Mutations in an antibody Fv against an anti-sigma factor antagonist

The target was the anti-sigma factor antagonist from Deferribacterales.

Target sequence: MWEYKNEGGITTVITPPKSINYDTLEDFRKLVRELAESGCVKAVINMNRTIYIDSSGLGTLVKAAADLRHSGGDLRLAAVSPGITDILRITSLHKVLKVYKDTESALKSYG

Starting Fv, with the heavy chain (HC) and light chain (LC) each numbered sequentially: VH: QVQLVQSGAEVKKPGASVKVSCKASGYTFDFFYSNWVRQAPGQGLEWMGLILNTVDVTNYAQKLQGRVTMTTDTSTSTAYMELRSLRSDDTAVYYCARGFDPNGREYWGQGTLVTVSS VL: DIQMTQSPSSLSASVGDRVTITCKASQNIDTFVGWYQQKPGKAPKRLIYSASYLASGVPSRFSGSGSGTEFTLTISNLQPEDFATYYCQQVYNGPLTFGQGTKLEIK

Structure prediction before any mutation:
Amino acid sequence: MWEYKNEGGITTVITPPKSINYDTLEDFRKLVRELAESGCVKAVINMNRTIYIDSSGLGTLVKAAADLRHSGGDLRLAAVSPGITDILRITSLHKVLKVYKDTESALKSYG
Amino acid sequence: QVQLVQSGAEVKKPGASVKVSCKASGYTFDFFYSNWVRQAPGQGLEWMGLILNTVDVTNYAQKLQGRVTMTTDTSTSTAYMELRSLRSDDTAVYYCARGFDPNGREYWGQGTLVTVSS
Amino acid sequence: DIQMTQSPSSLSASVGDRVTITCKASQNIDTFVGWYQQKPGKAPKRLIYSASYLASGVPSRFSGSGSGTEFTLTISNLQPEDFATYYCQQVYNGPLTFGQGTKLEIK
């Protein structure tokens, strides 16, 4: 299940399930839409528990980042596993998605 | 059973184009990305590029930029690689591969021999 | 382009031996290296990802290590099925270049 916690103001930490795939993505898309509509547009994805992501998941993260950027925010990744880090680099998505060591660093990056 | 079946061997003249297909089965095509790698006879592996199967995101080898196009058809679970302006040094076996999953596995097609002869 | 230089280009060993194959990157690539095994007439098989993580189904006698510019693949207790050509690949930046290969032959 996708979990989330508002960290004050317009910043939210989102924790994905173990696998980010087609079956789990609709709840995430709804959450991003709600965040954008409510002005909570600074998101951190805590990838600490996530060990798998497929191309649907990758595409959805990219689109969510674009949508939040359009609303004046961003979507930033934290605690990405070695395997998923490789996938991000293989696909060149590390150039599009900002990645941080941990949630604290990612939150601080918003200023 | 994960399976990638590529189109058959081809013989081409210099200057022509080739389009190799890679039909996937045994998994949900949309959830993965497709890699293309080639190997000239007696030579090592050369990465050509990749494409995410469900979004317009590609990454091509610099030396092939401008000559290669990778596409997918999700309705038929098929990836395609087209190489244009063929030269004799494009003679190789061309492989498609399903991008690796969290267990580090990759699945590869059987390879397609493309021979470019004058 | 990031070049990956493997050494040795070939080696001979006996069943039961321990061998080490080295791959050097032309720049710092952190741990973004994979290792592949290829047998004649077959597609390559992924052994190692992220420099040191074993792909599922790969025997534990295979191991990888390294970071920065130098990486190693170690095969302990060689088995007859391990005689093949081995490639490293950098996945730090495109193009995702392979090393030139190391042919491991039975002595």

All structures and changes in binding described here were predicted, and none was measured.

The first variant combined LC Y92T and LC N93Y in CDR-L3, and it was disfavored by the calculation. The pair effectively moved a tyrosine one place along the loop. Neither this variant nor the starting Fv could be placed reliably on the target, so contacts offered no explanation. The starting Fv remained the parent sequence.

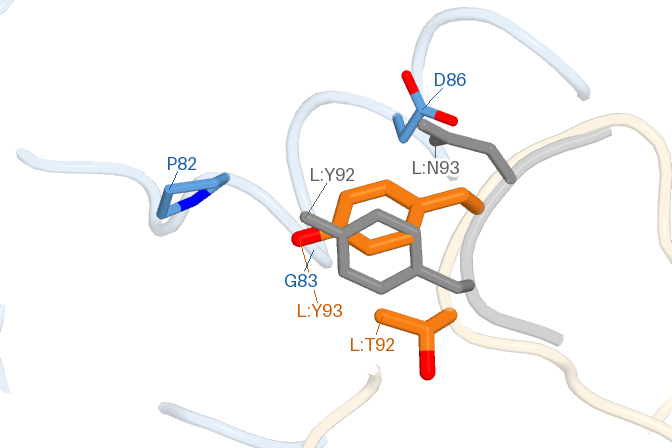
LC Y92T and LC N93Y near target Pro82, Gly83 and Asp86, with the old binder laid onto the new pose, old side chains in gray, new ones in orange and target residues in blue. Here and below, any dashes link polar atoms that lie close in one sampled model; only those that persist from model to model count as bonds in the text.

HC F100P in CDR-H3, together with LC N93D, outperformed the parent sequence in silico. The Fv now adopted a well-defined pose, in which HC Pro100 rested against target Ile90 and LC Asp93 formed a salt bridge with target Lys95. Proline may have stiffened the loop while offering a compact nonpolar surface, and the carboxylate suited a neighboring lysine, but their contributions could not be separated. Both mutations were carried forward.

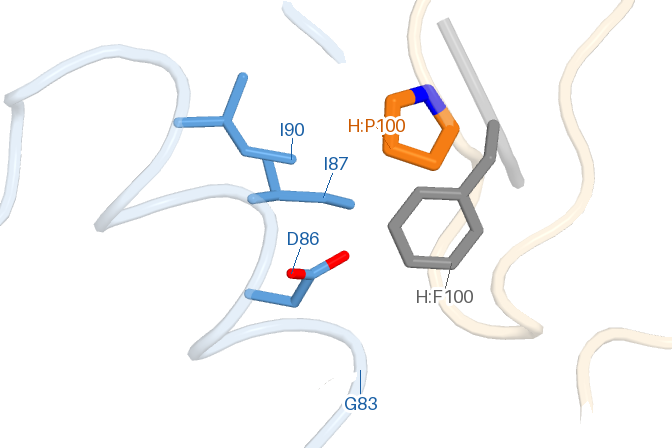
HC F100P with target Gly83, Asp86, Ile87 and Ile90.

LC V91E with LC D93L, both in CDR-L3, was predicted to be strongly deleterious. LC Val91 had lain against target Arg89 and Ile90, and LC Asp93 had paired with target Lys95, whereas the variant had no dependable pose. Putting a charge beside an isoleucine and removing the lysine's partner were both plausible costs. Neither mutation was kept.

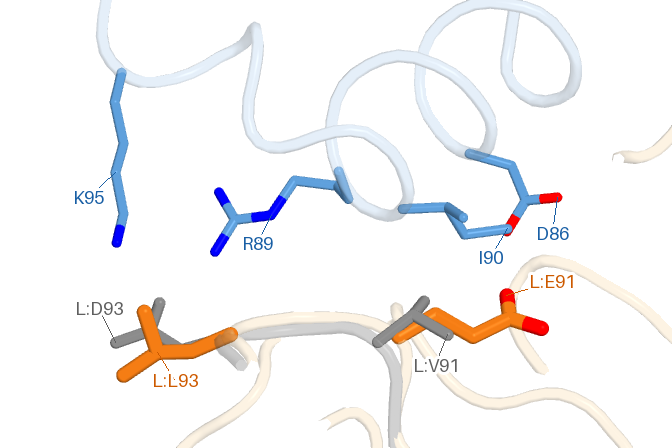
LC V91E and LC D93L, laid onto the earlier design's pose, with target Asp86, Arg89, Ile90 and Lys95.

In CDR-H1, HC F32Y was inferior by the score and was set aside. The phenylalanine had only grazed target Tyr52 and Ser55. The tyrosine packed against target Tyr52 and made a hydrogen bond through its backbone to target Ser55, so the contacts, which looked if anything closer, did not account for the result.

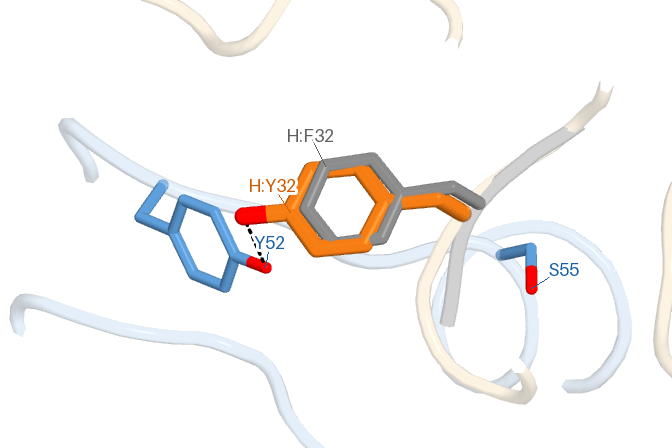
HC F32Y beside target Tyr52 and Ser55.

Pairing HC P102L in CDR-H3 with LC D93E gave a variant that underperformed badly in silico. HC Pro102 had nestled among target Tyr52, Gly83, Ile84 and Ile87, and LC Asp93 had reached target Lys95. With the mutations, the pose became uncertain. Leucine may have fitted poorly or loosened the loop, and glutamate, though still acidic, may have altered the salt bridge geometry. The parent sequence stood.

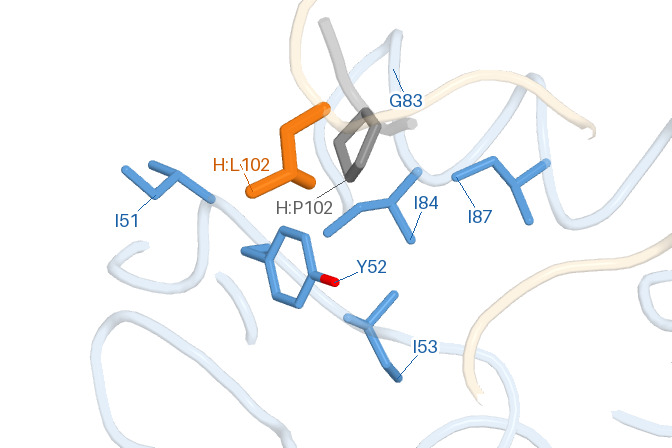
HC P102L, laid onto the earlier design's pose, with target Ile51, Tyr52, Ile53, Gly83, Ile84 and Ile87.

HC F32T was strongly favored by the calculation and entered the parent sequence. Where the phenylalanine had made only glancing contact, threonine hydrogen-bonded to the backbone of target Ile53 and touched target Leu58. Its neighbors shifted too. HC Asp30 gained a backbone hydrogen bond to target Tyr52 and came up against target Asp54 despite their like charges, while HC Phe31 lost contacts with target Tyr22, Asp54 and Ser55. Taken with the tyrosine result, this suggested that a small polar side chain let CDR-H1 settle better than an aromatic ring did.

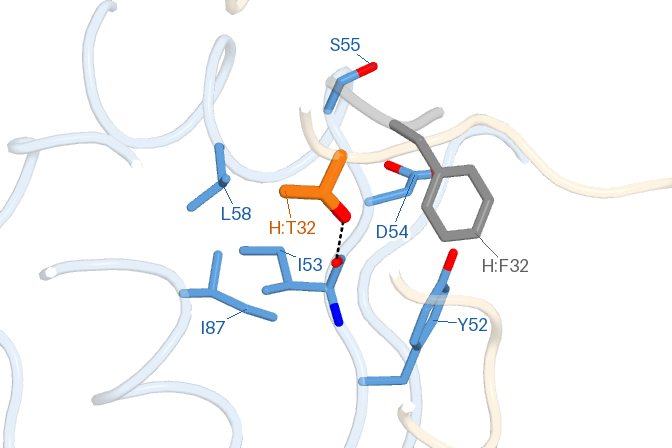
HC F32T with target Tyr52, Ile53, Asp54, Ser55, Leu58 and Ile87.

At the adjacent CDR-H1 position, HC Y33T was far inferior by the score and was discarded. The tyrosine had covered target Ile90 and Thr91, which threonine scarcely reached. New contacts elsewhere, including a hydrogen bond from HC Asn59 to the backbone of target Ile90, apparently did not make up for the missing ring.

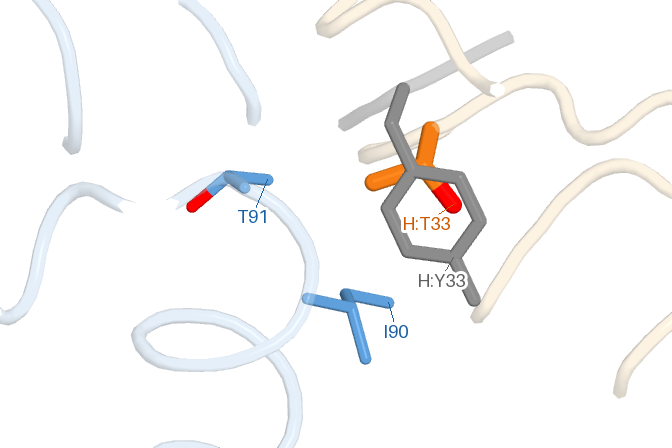
HC Y33T next to target Ile90 and Thr91.

HC Y33F, at the same site, underperformed in silico. Phenylalanine preserved the packing against target Ile90 and Thr91 and added target Ile87, but the salt bridge between LC Arg46 and target Asp86 disappeared. That indirect loss may have mattered, since the tyrosine hydroxyl had no evident hydrogen-bond partner on the target. The penalty was smaller than with threonine, consistent with a need for the ring, and tyrosine was retained.

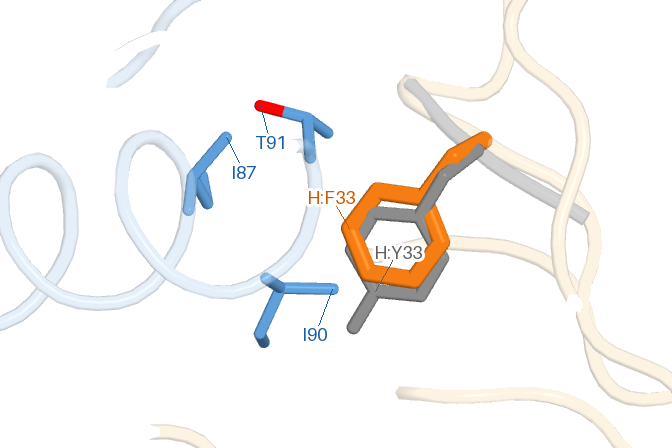
HC Y33F with target Ile87, Ile90 and Thr91.

In CDR-H2, HC L52F was predicted to be beneficial. Leucine had contacted target Ser55, Thr91 and Leu93, and phenylalanine kept all three while extending to target Leu58. The larger ring probably filled this partly hydrophobic patch more completely. Nearby hydrogen bonds also rearranged, with HC Asp30 now joined backbone to backbone with target Ser55. The variant became the parent sequence.

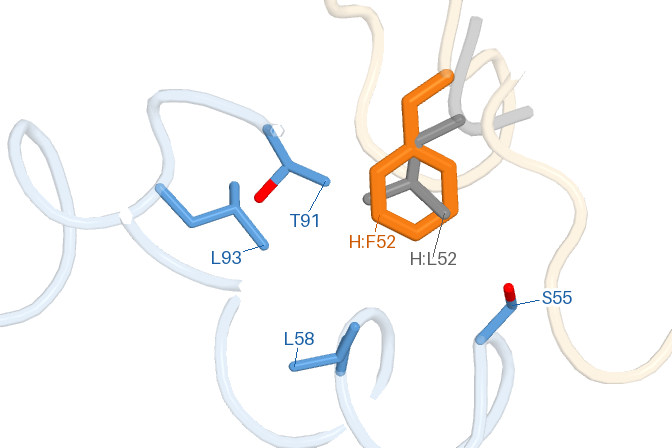
HC L52F among target Ser55, Leu58, Thr91 and Leu93.

The calculation heavily disfavored the framework mutation LC Y49K, which was dropped. Tyrosine had spanned target Pro82, Gly83 and Asp86, whereas lysine touched only the glycine and formed no salt bridge with the aspartate. Across the interface, HC Asp30 lost hydrogen bonds to target Tyr52 and Ser55. A flat ring seemed better suited than a flexible charged chain to the shallow surface presented by proline and glycine.

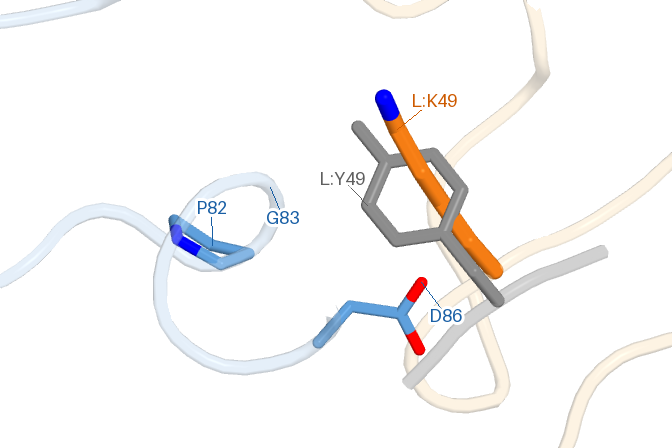
LC Y49K with target Pro82, Gly83 and Asp86.

A variant carrying HC P102H in CDR-H3 and LC F32D in CDR-L1 was markedly inferior by the score and went no further. HC Pro102 had sat against target Tyr52, Ile84 and Ile87, and LC Phe32 against target Thr85 and Arg89. No reliable pose survived the mutations, even though aspartate might in principle have paired with that arginine. Both replaced nonpolar packing surfaces with polar groups, and either could have been responsible.

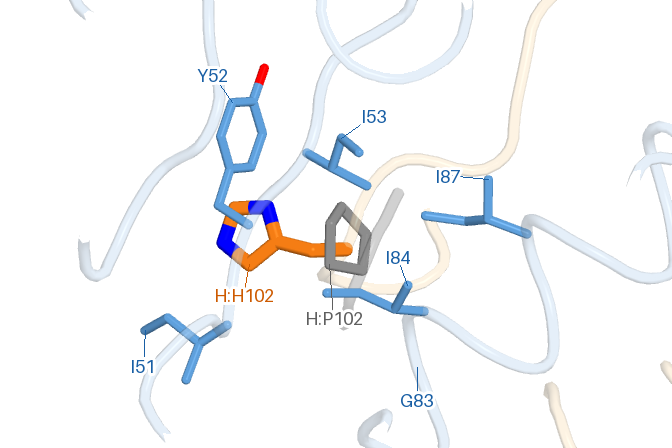
HC P102H with target Ile51, Tyr52, Ile53, Gly83, Ile84 and Ile87.

Back in CDR-H2, HC F52V underperformed by a wide margin in silico and was not kept. Valine held on to target Thr91 but lost the ring's contacts with target Ser55, Leu58 and Leu93, and CDR-H1 gave up backbone hydrogen bonds to target Ser55. The short, branched side chain presumably could not reach across the patch, however hydrophobic it was.

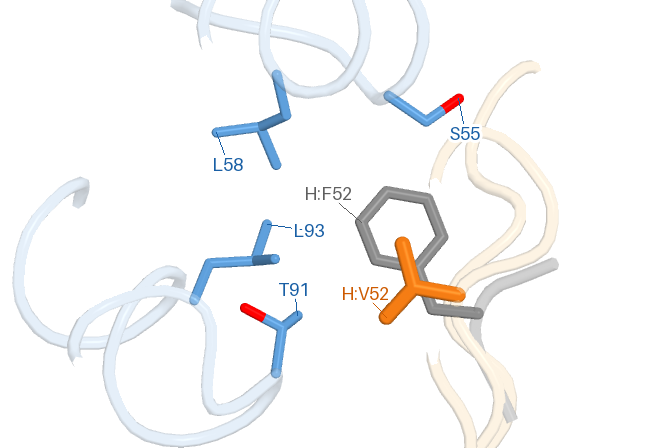
HC F52V with target Ser55, Leu58, Thr91 and Leu93.

HC Y33L together with LC Y49R was predicted to be highly deleterious. HC Tyr33 had contacted target Ile87 and Thr91, of which leucine kept only the threonine. LC Arg49 merely brushed target Pro82, Gly83 and Asp86, where the tyrosine had packed, although LC Ser50 gained a hydrogen bond to that aspartate. The cost could not be divided between the mutations, but it agreed with the earlier single changes that removed either ring. Both tyrosines stayed.

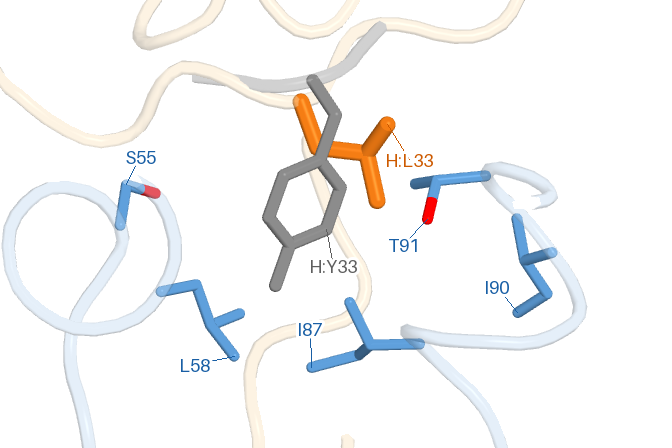
HC Y33L with target Ser55, Leu58, Ile87, Ile90 and Thr91.

HC F52N was disfavored by the calculation, leaving the parent sequence unchanged. Asparagine traded the ring's packing against target Ser55, Leu58, Thr91 and Leu93 for a hydrogen bond to the backbone of target Thr91. HC Phe31 and HC Leu50 also lost packing. The new bond may have been partial compensation, which would explain why asparagine cost less than valine.

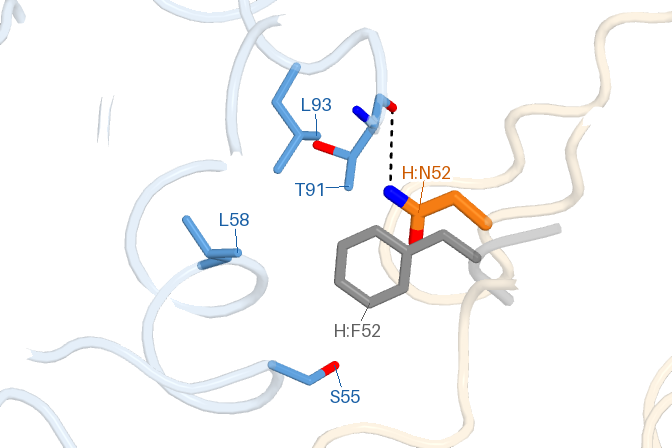
HC F52N near target Ser55, Leu58, Thr91 and Leu93.

HC F31P in CDR-H1, combined with HC L50Y in CDR-H2, proved inferior by the score and was not adopted. HC Phe31 had leaned on target Tyr52 and Asp54, while proline made no persistent contact. HC Leu50 had touched target Ile90 and Thr91, while tyrosine touched only the latter. HC Asp30 also lost its hydrogen bond to target Tyr52. Reduced packing at either mutated site could have contributed.

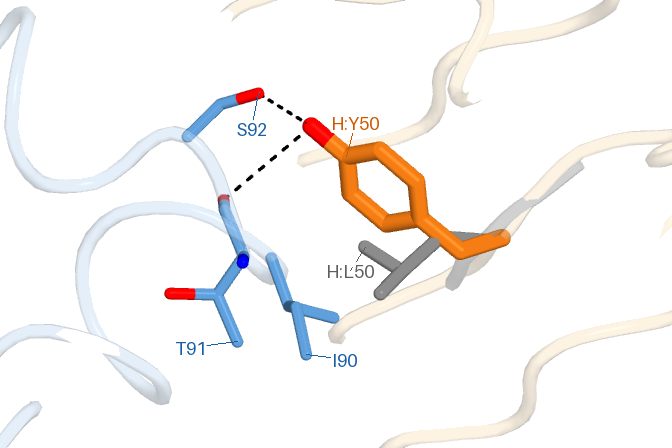
HC L50Y with target Ile90, Thr91 and Ser92.

The best design overall carried HC F32T, HC L52F, HC F100P and LC N93D. It was far superior to the starting Fv by the score, and its interface was predicted with confidence.

Final sequence: VH: QVQLVQSGAEVKKPGASVKVSCKASGYTFDFTYSNWVRQAPGQGLEWMGLIFNTVDVTNYAQKLQGRVTMTTDTSTSTAYMELRSLRSDDTAVYYCARGPDPNGREYWGQGTLVTVSS VL: DIQMTQSPSSLSASVGDRVTITCKASQNIDTFVGWYQQKPGKAPKRLIYSASYLASGVPSRFSGSGSGTEFTLTISNLQPEDFATYYCQQVYDGPLTFGQGTKLEIK

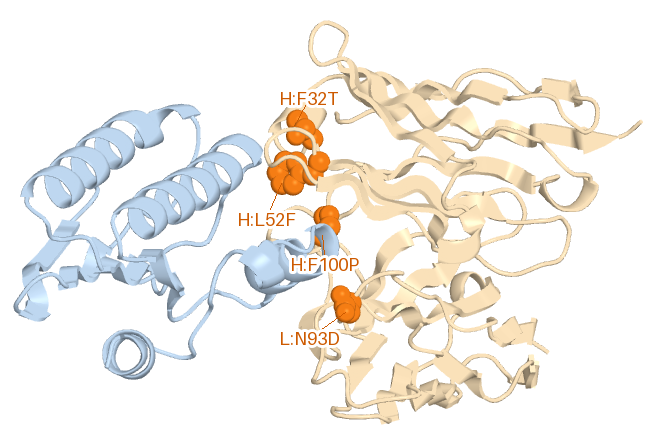
The whole final complex, with the target in pale blue, the binder in pale orange and the side chains that differ from the start as orange spheres.

Taken together, the predictions favored a binder that covered the target helix running from Pro82 to Thr91 with rings and compact nonpolar groups. LC Tyr49 lay over target Pro82 and Gly83, HC Pro102 met target Ile84 and Ile87, and HC Tyr33 covered target Ile87 and Thr91. HC Leu50, HC Pro100, LC Val91 and LC Leu96 surrounded target Ile90. Complementary charges accompanied this packing, with LC Arg46 opposite target Asp86 and LC Asp93 opposite target Lys95. Around target Ser55 and Leu58, the calculation preferred a large aromatic side chain at HC position 52 and a small hydrogen-bonding one at HC position 32, where threonine engaged target Ser55 in the final model.

The predictions argued against replacing the tyrosines at HC position 33 and LC position 49, shrinking HC Phe52, or placing an aromatic ring at HC position 32. Variants that altered HC Pro102 or LC Asp93 also fared poorly, although those positions, like HC position 100, were only ever changed alongside another. Every variant that exchanged a packing residue for a charged one was strongly disfavored, even when an opposite charge lay close by on the target.